Student: The target is a bacterial carrier domain-containing protein: MSEKIKKFVIHTIEKKGKLPNNCEIDSFNYIDSGYVDSMGIIKFVLNIEAEFEIELTESDMESPEFKTIGGLVNIIRKKITE

The starting nanobody is: QVQLVESGGGVVQTGDSLMLSCTVSGHTLRNSVVGWFRQTPRKQREFVAAIYVRYNMTIYGNSVKGRFTVSRDNAKNMVYLRMNSLKPEDTAVYFCAVGSLYSYPGIQPGDYDYWGQGTQVTVSS

Here is the predicted structure of the unmutated complex.
Amino acid sequence: MSEKIKKFVIHTIEKKGKLPNNCEIDSFNYIDSGYVDSMGIIKFVLNIEAEFEIELTESDMESPEFKTIGGLVNIIRKKITE
Amino acid sequence: QVQLVESGGGVVQTGDSLMLSCTVSGHTLRNSVVGWFRQTPRKQREFVAAIYVRYNMTIYGNSVKGRFTVSRDNAKNMVYLRMNSLKPEDTAVYFCAVGSLYSYPGIQPGDYDYWGQGTQVTVSS
Repeated sequence: MSEKIKKFVIHTIEKKGKLPNNCEIDSFNYIDSGYVDSMGIIKFVLNIEAEFEIELTESDMESPEFKTIGGLVNIIRKKITE
Repeated sequence: QVQLVESGGGVVQTGDSLMLSCTVSGHTLRNSVVGWFRQTPRKQREFVAAIYVRYNMTIYGNSVKGRFTVSRDNAKNMVYLRMNSLKPEDTAVYFCAVGSLYSYPGIQPGDYDYWGQGTQVTVSS
């Protein structure tokens, strides 16, 4: 489950360009690095919601965990198991 | 029946502030995008701002960024456009519009399903 979630997240982020080589994937801040910007974030969230049949909230998106790949994977996993 | 009613328009002076309201009936805004557009005679409708209501995320047109703010009141099913530092070039009829979040409406008028009748804002020099 978590591996499937992580693969999907990485694939969706990499539509804008490959992630840096040798980066710590789980701690990578895909928001502040510019891989997903303010207009792209809604489409990104909607793609996640559709793929995993979950609903993300304003509270989830305001969380510091949302900004990193590992944190986002944890948020998604928790929504699936709810 | 979905209806949108804009209010708060009027005549103001350069540098003034004004707040427009969009009251929505017959439709719950949680899964909606509310857009603000404006139009002068002989011009196409210009995108002003939008709010993705569920996420409280906003986008702004370049000509208004830093001066205008969109906000929501989910309990009243209303969206607001706060317009600061108004200029004569902001003179227009302002429309609110609603689209489904799931069709991913953005900055194009055609992305939106329901429209208000518009409210006139006139900024005198």

Tutor: Every structure and binding outcome here is computed; nothing is measured.

Student: Numbering each chain sequentially, binder Y52 rests on target I42, and binder N56 hydrogen-bonds to target E58. What do Y52->F and N56->I do to the interaction?

Tutor: They loosen it, by prediction, and no reliable placement emerges. Isoleucine cannot make that side-chain hydrogen bond, which may contribute. The start remains the parent sequence, our best so far.

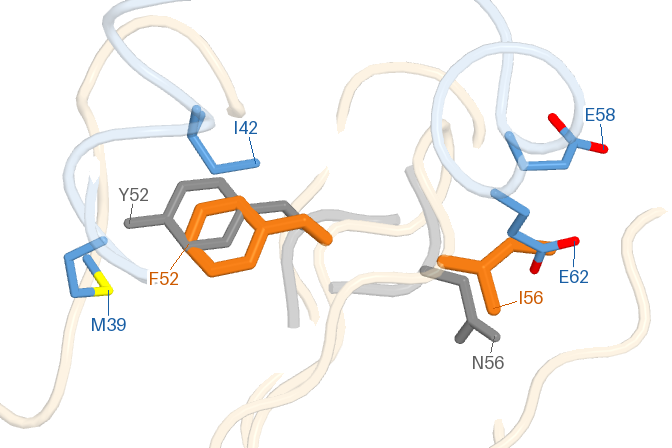
Y52->F and N56->I near target M39, I42, E58 and E62, with old side chains gray, new ones orange and target residues blue. Throughout, dashed lines are the polar contacts of just the one model drawn; some don't hold up in repeat predictions, and the text doesn't count them.

Student: Binder R54 salt-bridges target E49, while binder Y104 touches target I42, K43 and the M39 backbone. What's the verdict on R54->W with Y104->I?

Tutor: Unfavourable, with weaker predicted binding. The new contacts are uncertain, but losing a charge pair and a broad ring could both hurt.

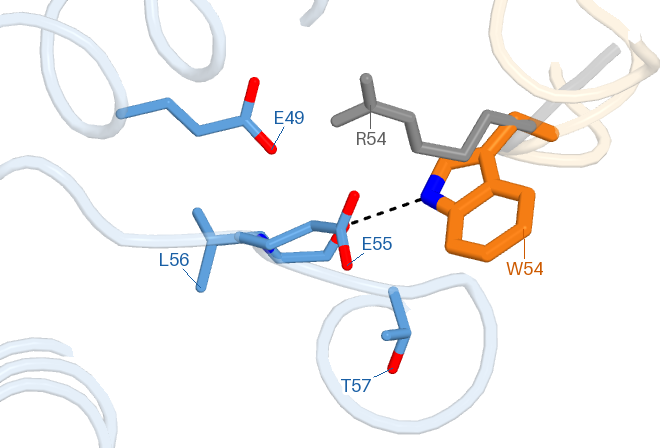
R54->W beside target E49, E55, L56 and T57.

Student: Binder M57 lies against target I41, I42 and M61, and binder Y102 against target L46. How does M57->F with Y102->K fare?

Tutor: Better in the predictions, so it becomes the parent sequence. F57 keeps target I41 and I42, while K102 only grazes target L46 and binder L101 leaves it. Binder R54 gains hydrogen bonds to the target backbone at L56 and E58. The ring may seat CDR2 better on this greasy patch, though either swap could be responsible.

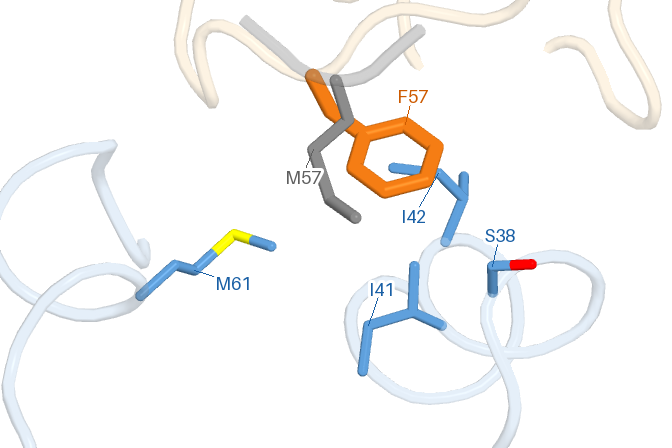
M57->F among target S38, I41, I42 and M61.

Student: I only have budget for improvements. Does T58->A with G106->P qualify? Neither binder residue steadily touches the target.

Tutor: It qualifies; predicted binding goes up, and both swaps carry forward. Neither new residue makes a lasting contact, although binder Y55 now reaches target L46. Proline might stiffen CDR3, but the contacts explain little.

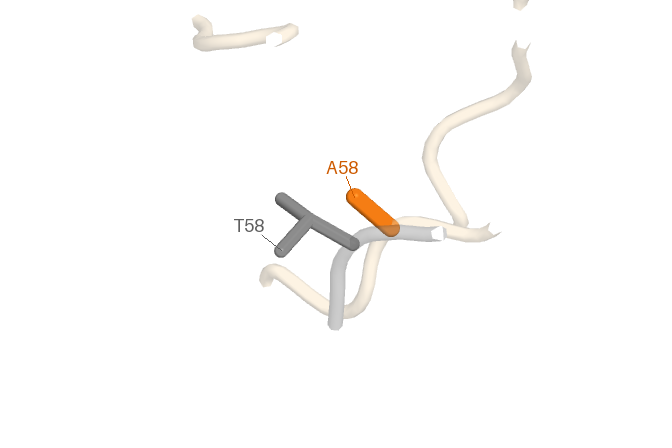
T58->A, with no target residue close enough to draw.

Student: Binder N56 bonds to target E58, and binder F57 covers target S38, I41 and I42. Is N56->D with F57->L harmful or helpful?

Tutor: Harmful, as modelled. D56 still touches target E58 but loses the hydrogen bond, and their like charges probably repel. L57 reaches target I42 and M61, giving up S38 and I41.

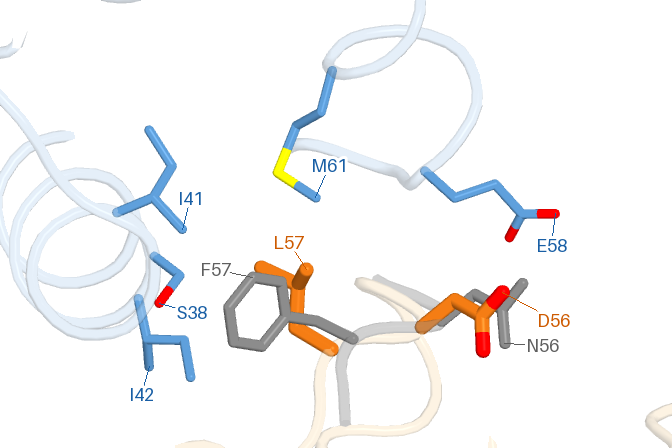
F57->L and N56->D with target S38, I41, I42, E58 and M61.

Student: Binder R30 salt-bridges target E55. Binder Y55 hydrogen-bonds to target E49 amid I42, V45, L46, L56 and M61. What do R30->I and Y55->F do?

Tutor: They greatly loosen the predicted interaction. I30 has no steady partner, and F55 keeps target I42, V45 and M61 without the E49 bond. Binder R54 and N56 also lose their hydrogen bonds to target E58. The combined polar losses may explain it.

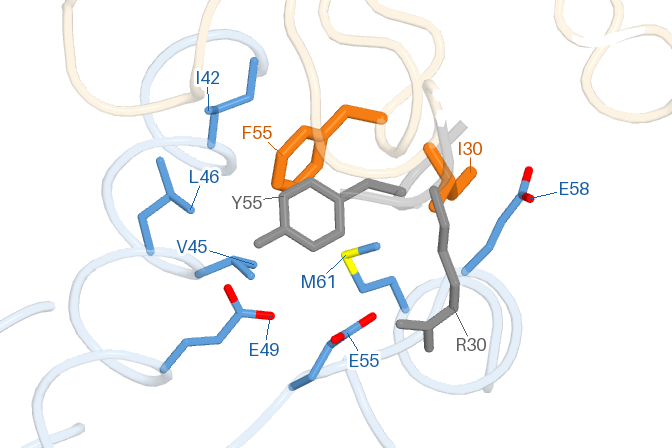
Y55->F and R30->I with target I42, V45, L46, E49, E55, E58 and M61.

Student: Binder Y52 leans on target I42, and binder P105 just brushes target M39. What's the verdict on Y52->M with P105->A?

Tutor: Unfavourable; computed binding weakens. M52 still meets target I42, and A105 loses only a marginal contact, so the contacts offer no clear cause. Both swaps may add unhelpful flexibility.

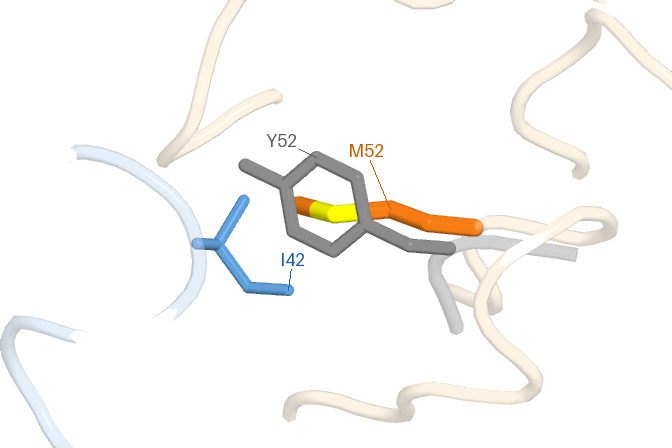
Y52->M beside target I42.

Student: How does Y52->V with N56->D fare, changing the binder residues that meet target I42 and E58?

Tutor: Far worse than the parent sequence, by prediction, with no trustworthy bound arrangement. Valine may be too short to replace the ring, and aspartate would face another acid.

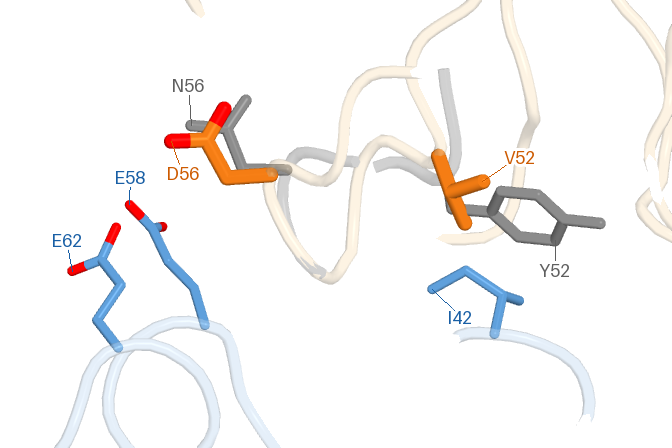
N56->D and Y52->V near target I42, E58 and E62.

Student: Binder Y55 sits in the target's hydrophobic patch and bonds to its E49; binder D111 has no steady contact. Does Y55->L with D111->E earn my budget?

Tutor: It does; predicted binding rises, making this the parent sequence. L55 nestles against target V45, L56, T57 and M61, while E111 stays unengaged. Binder F57, Y104 and P106 gain target M61, L46 and M39, respectively. Leucine may let its neighbours settle closer, though its effect isn't isolated. The tyrosine's hydrogen bond appears dispensable here.

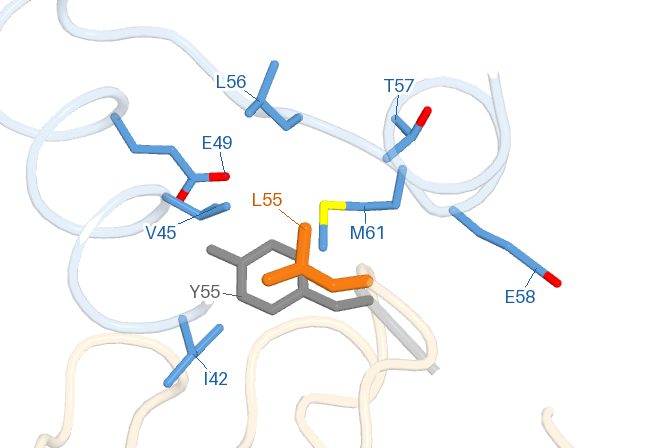
Y55->L among target I42, V45, E49, L56, T57, E58 and M61.

Student: Binder Y52 now touches target I42 and L46. Binder R54 salt-bridges target E49 and E55 and bonds to the target backbone. Is Y52->G with R54->L harmful or helpful?

Tutor: Very harmful in the predictions, which cannot place the binder reliably. Glycine removes the ring and leucine the charge, plausibly undoing two anchors.

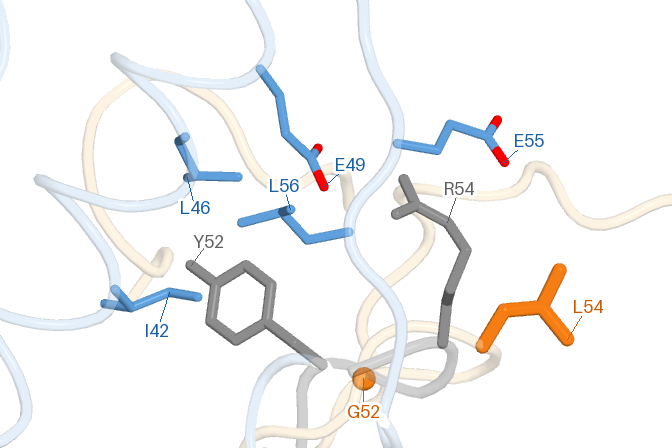
R54->L and Y52->G laid onto the earlier design's pose, near target I42, L46, E49, E55 and L56.

Student: Binder I59 contacts target M39 and I42, while binder R54 holds those two glutamates. What do R54->Y and I59->L do?

Tutor: They sharply loosen the modelled interaction, leaving its geometry unresolved. Tyrosine cannot replace the salt bridges, which seems a likelier cause than the conservative leucine swap.

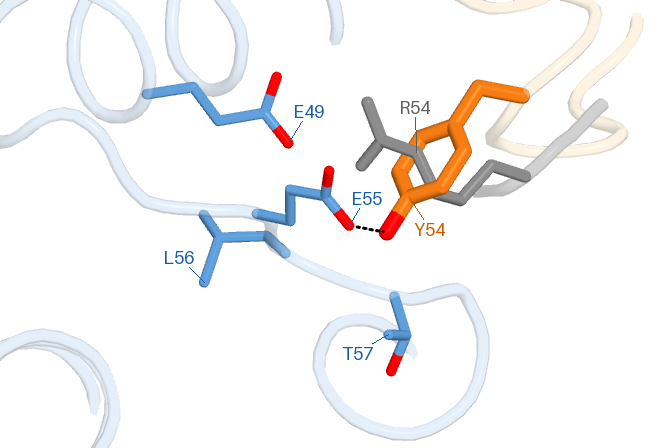
R54->Y beside target E49, E55, L56 and T57.

Student: Binder R30 pairs with target E55, and binder Y52 spans target I42 and L46. Your verdict on R30->K with Y52->H?

Tutor: Strongly unfavourable for predicted binding. K30 keeps the salt bridge, but H52 retains only target I42. Binder Y104 loses target M39 and L46, and binder R54 its backbone bond to target E58. The smaller, more polar ring may support its surroundings poorly.

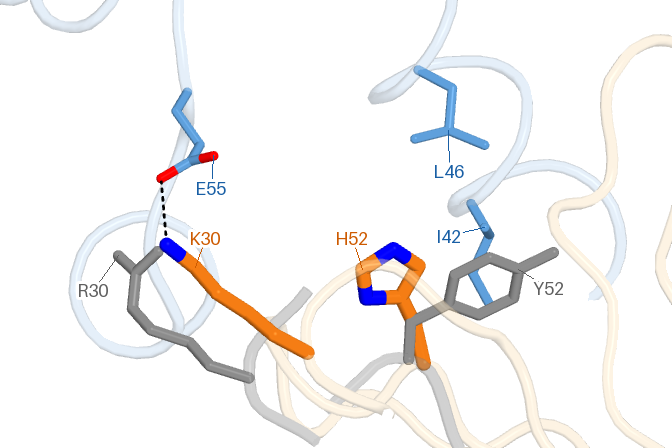
Y52->H and R30->K with target I42, L46 and E55.

Student: Binder L55 touches target V45, L56, T57 and M61; binder Y104 covers target M39, I42, K43 and L46. How does L55->Q with Y104->D fare?

Tutor: Far worse, as computed. Q55 hydrogen-bonds to target E49 and touches I42 and M61, while D104 salt-bridges target K43. These polar links probably cannot repay the lost hydrophobic burial.

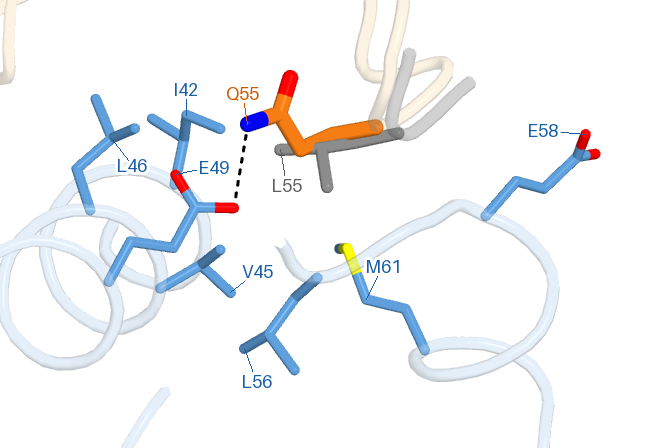
L55->Q among target I42, V45, L46, E49, L56, E58 and M61.

Student: Binder I59 rests on target M39 and I42, and binder L101 skims target L46 and E49. Does I59->N with L101->F qualify for my budget?

Tutor: It doesn't; expected binding goes down. F101 settles on target L46, but N59 only grazes target S38 and I42. The lost nonpolar contact may outweigh the gain.

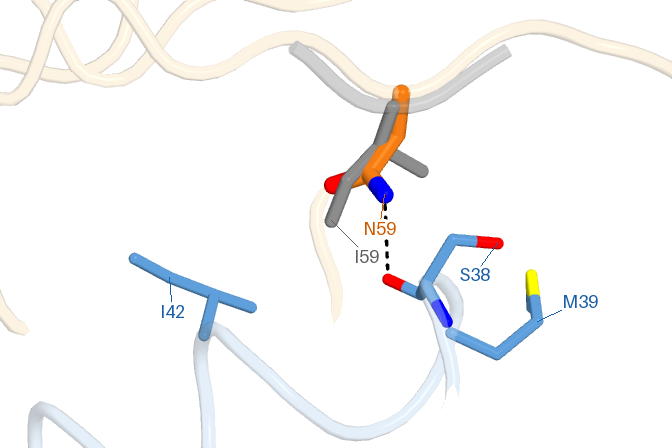
I59->N near target S38, M39 and I42.

Student: This step makes Y52->D and R54->T, where the binder meets target I42 and L46, and E49 and E55. Harmful or helpful?

Tutor: Very harmful, by prediction, and no convincing complex forms. Putting an acid by hydrophobic residues while removing the glutamates' positive partner is probably costly.

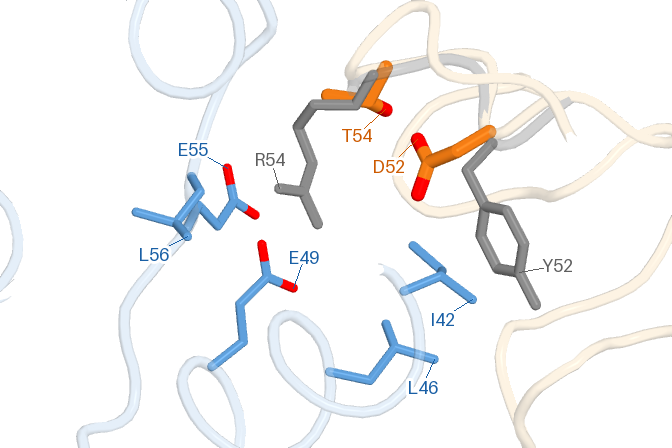
R54->T and Y52->D laid onto the earlier design's pose, near target I42, L46, E49, E55 and L56.

Student: With binder Y52 on target I42 and L46, and binder N56 bonded to target E58, what do Y52->H and N56->D do?

Tutor: They loosen the predicted interaction greatly. The placement is too uncertain to read, but reduced ring contact and charge repulsion would fit earlier steps.

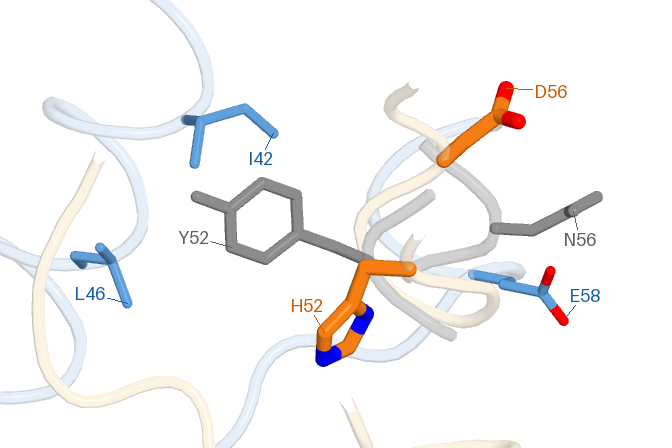
N56->D and Y52->H with target I42, L46 and E58.

Student: Binder F57 covers target S38, I41, I42 and M61, and binder Y52 target I42 and L46. What's the verdict on Y52->F with F57->I?

Tutor: Unfavourable, with much weaker modelled binding. F52 loses target L46 and I57 loses target S38. Binder L55, Y104 and P106 also shed contacts, suggesting that modest changes in shape disturb the wider fit.

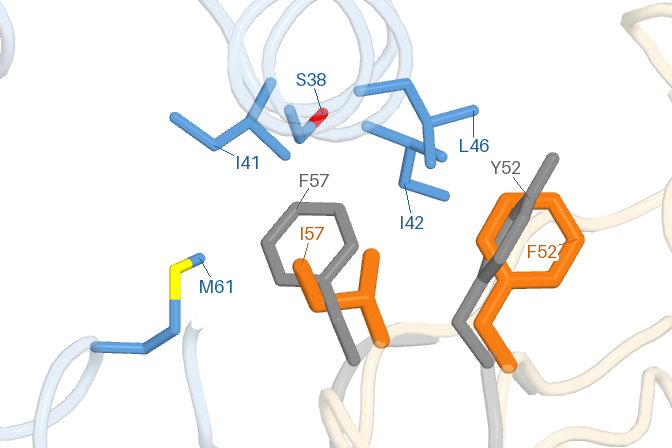
F57->I and Y52->F among target S38, I41, I42, L46 and M61.

Student: Binder R30 and R54 both pair with target E55, and R54 also with target E49. How does R30->K with R54->L fare?

Tutor: Far worse in the predictions. The binder shifts: K30 pairs with target E62, L54 lies against target E58 and E62, and binder L55 leaves target V45 and L56. The arginines, especially R54, probably keep the surfaces aligned.

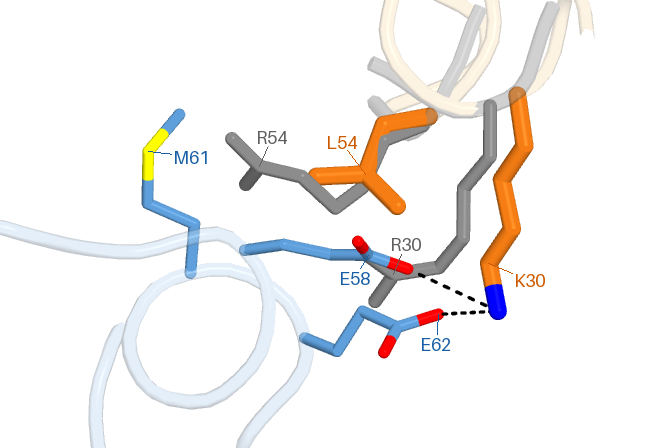
R54->L and R30->K near target E58, M61 and E62, with the old binder laid onto the new pose.

Student: Which design is best overall?

Tutor: The parent sequence carrying Y55->L, M57->F, T58->A, Y102->K, G106->P and D111->E. It is predicted to bind far better than the start, with a confidently modelled interface: QVQLVESGGGVVQTGDSLMLSCTVSGHTLRNSVVGWFRQTPRKQREFVAAIYVRLNFAIYGNSVKGRFTVSRDNAKNMVYLRMNSLKPEDTAVYFCAVGSLKSYPPIQPGEYDYWGQGTQVTVSS

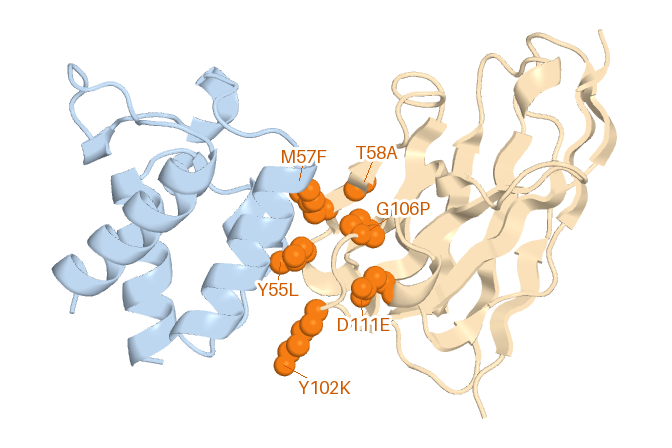
The whole final complex, with the target pale blue, the binder pale orange and side chains that differ from the start as orange spheres.

Student: What does this target want from a binder?

Tutor: The predictions favor hydrophobic cover for its helical face and polar partners for the neighbouring acids, mostly from CDR2. On the binder, that means tyrosine at 52 and 104 over target I42 and L46, leucine at 55 by target V45 and M61, phenylalanine at 57 over target I41 and I42, and isoleucine at 59 and proline at 106 against target M39.

For the acids, they favor binder R54 bridging target E49 and E55, binder R30 on target E55, and binder N56 and framework R72 on target E58.

They disfavor replacing binder Y52 or R54, placing an acid at binder position 56, and trading hydrophobic contacts for polar ones. Because the swaps all come in pairs, each single-position preference remains an inference.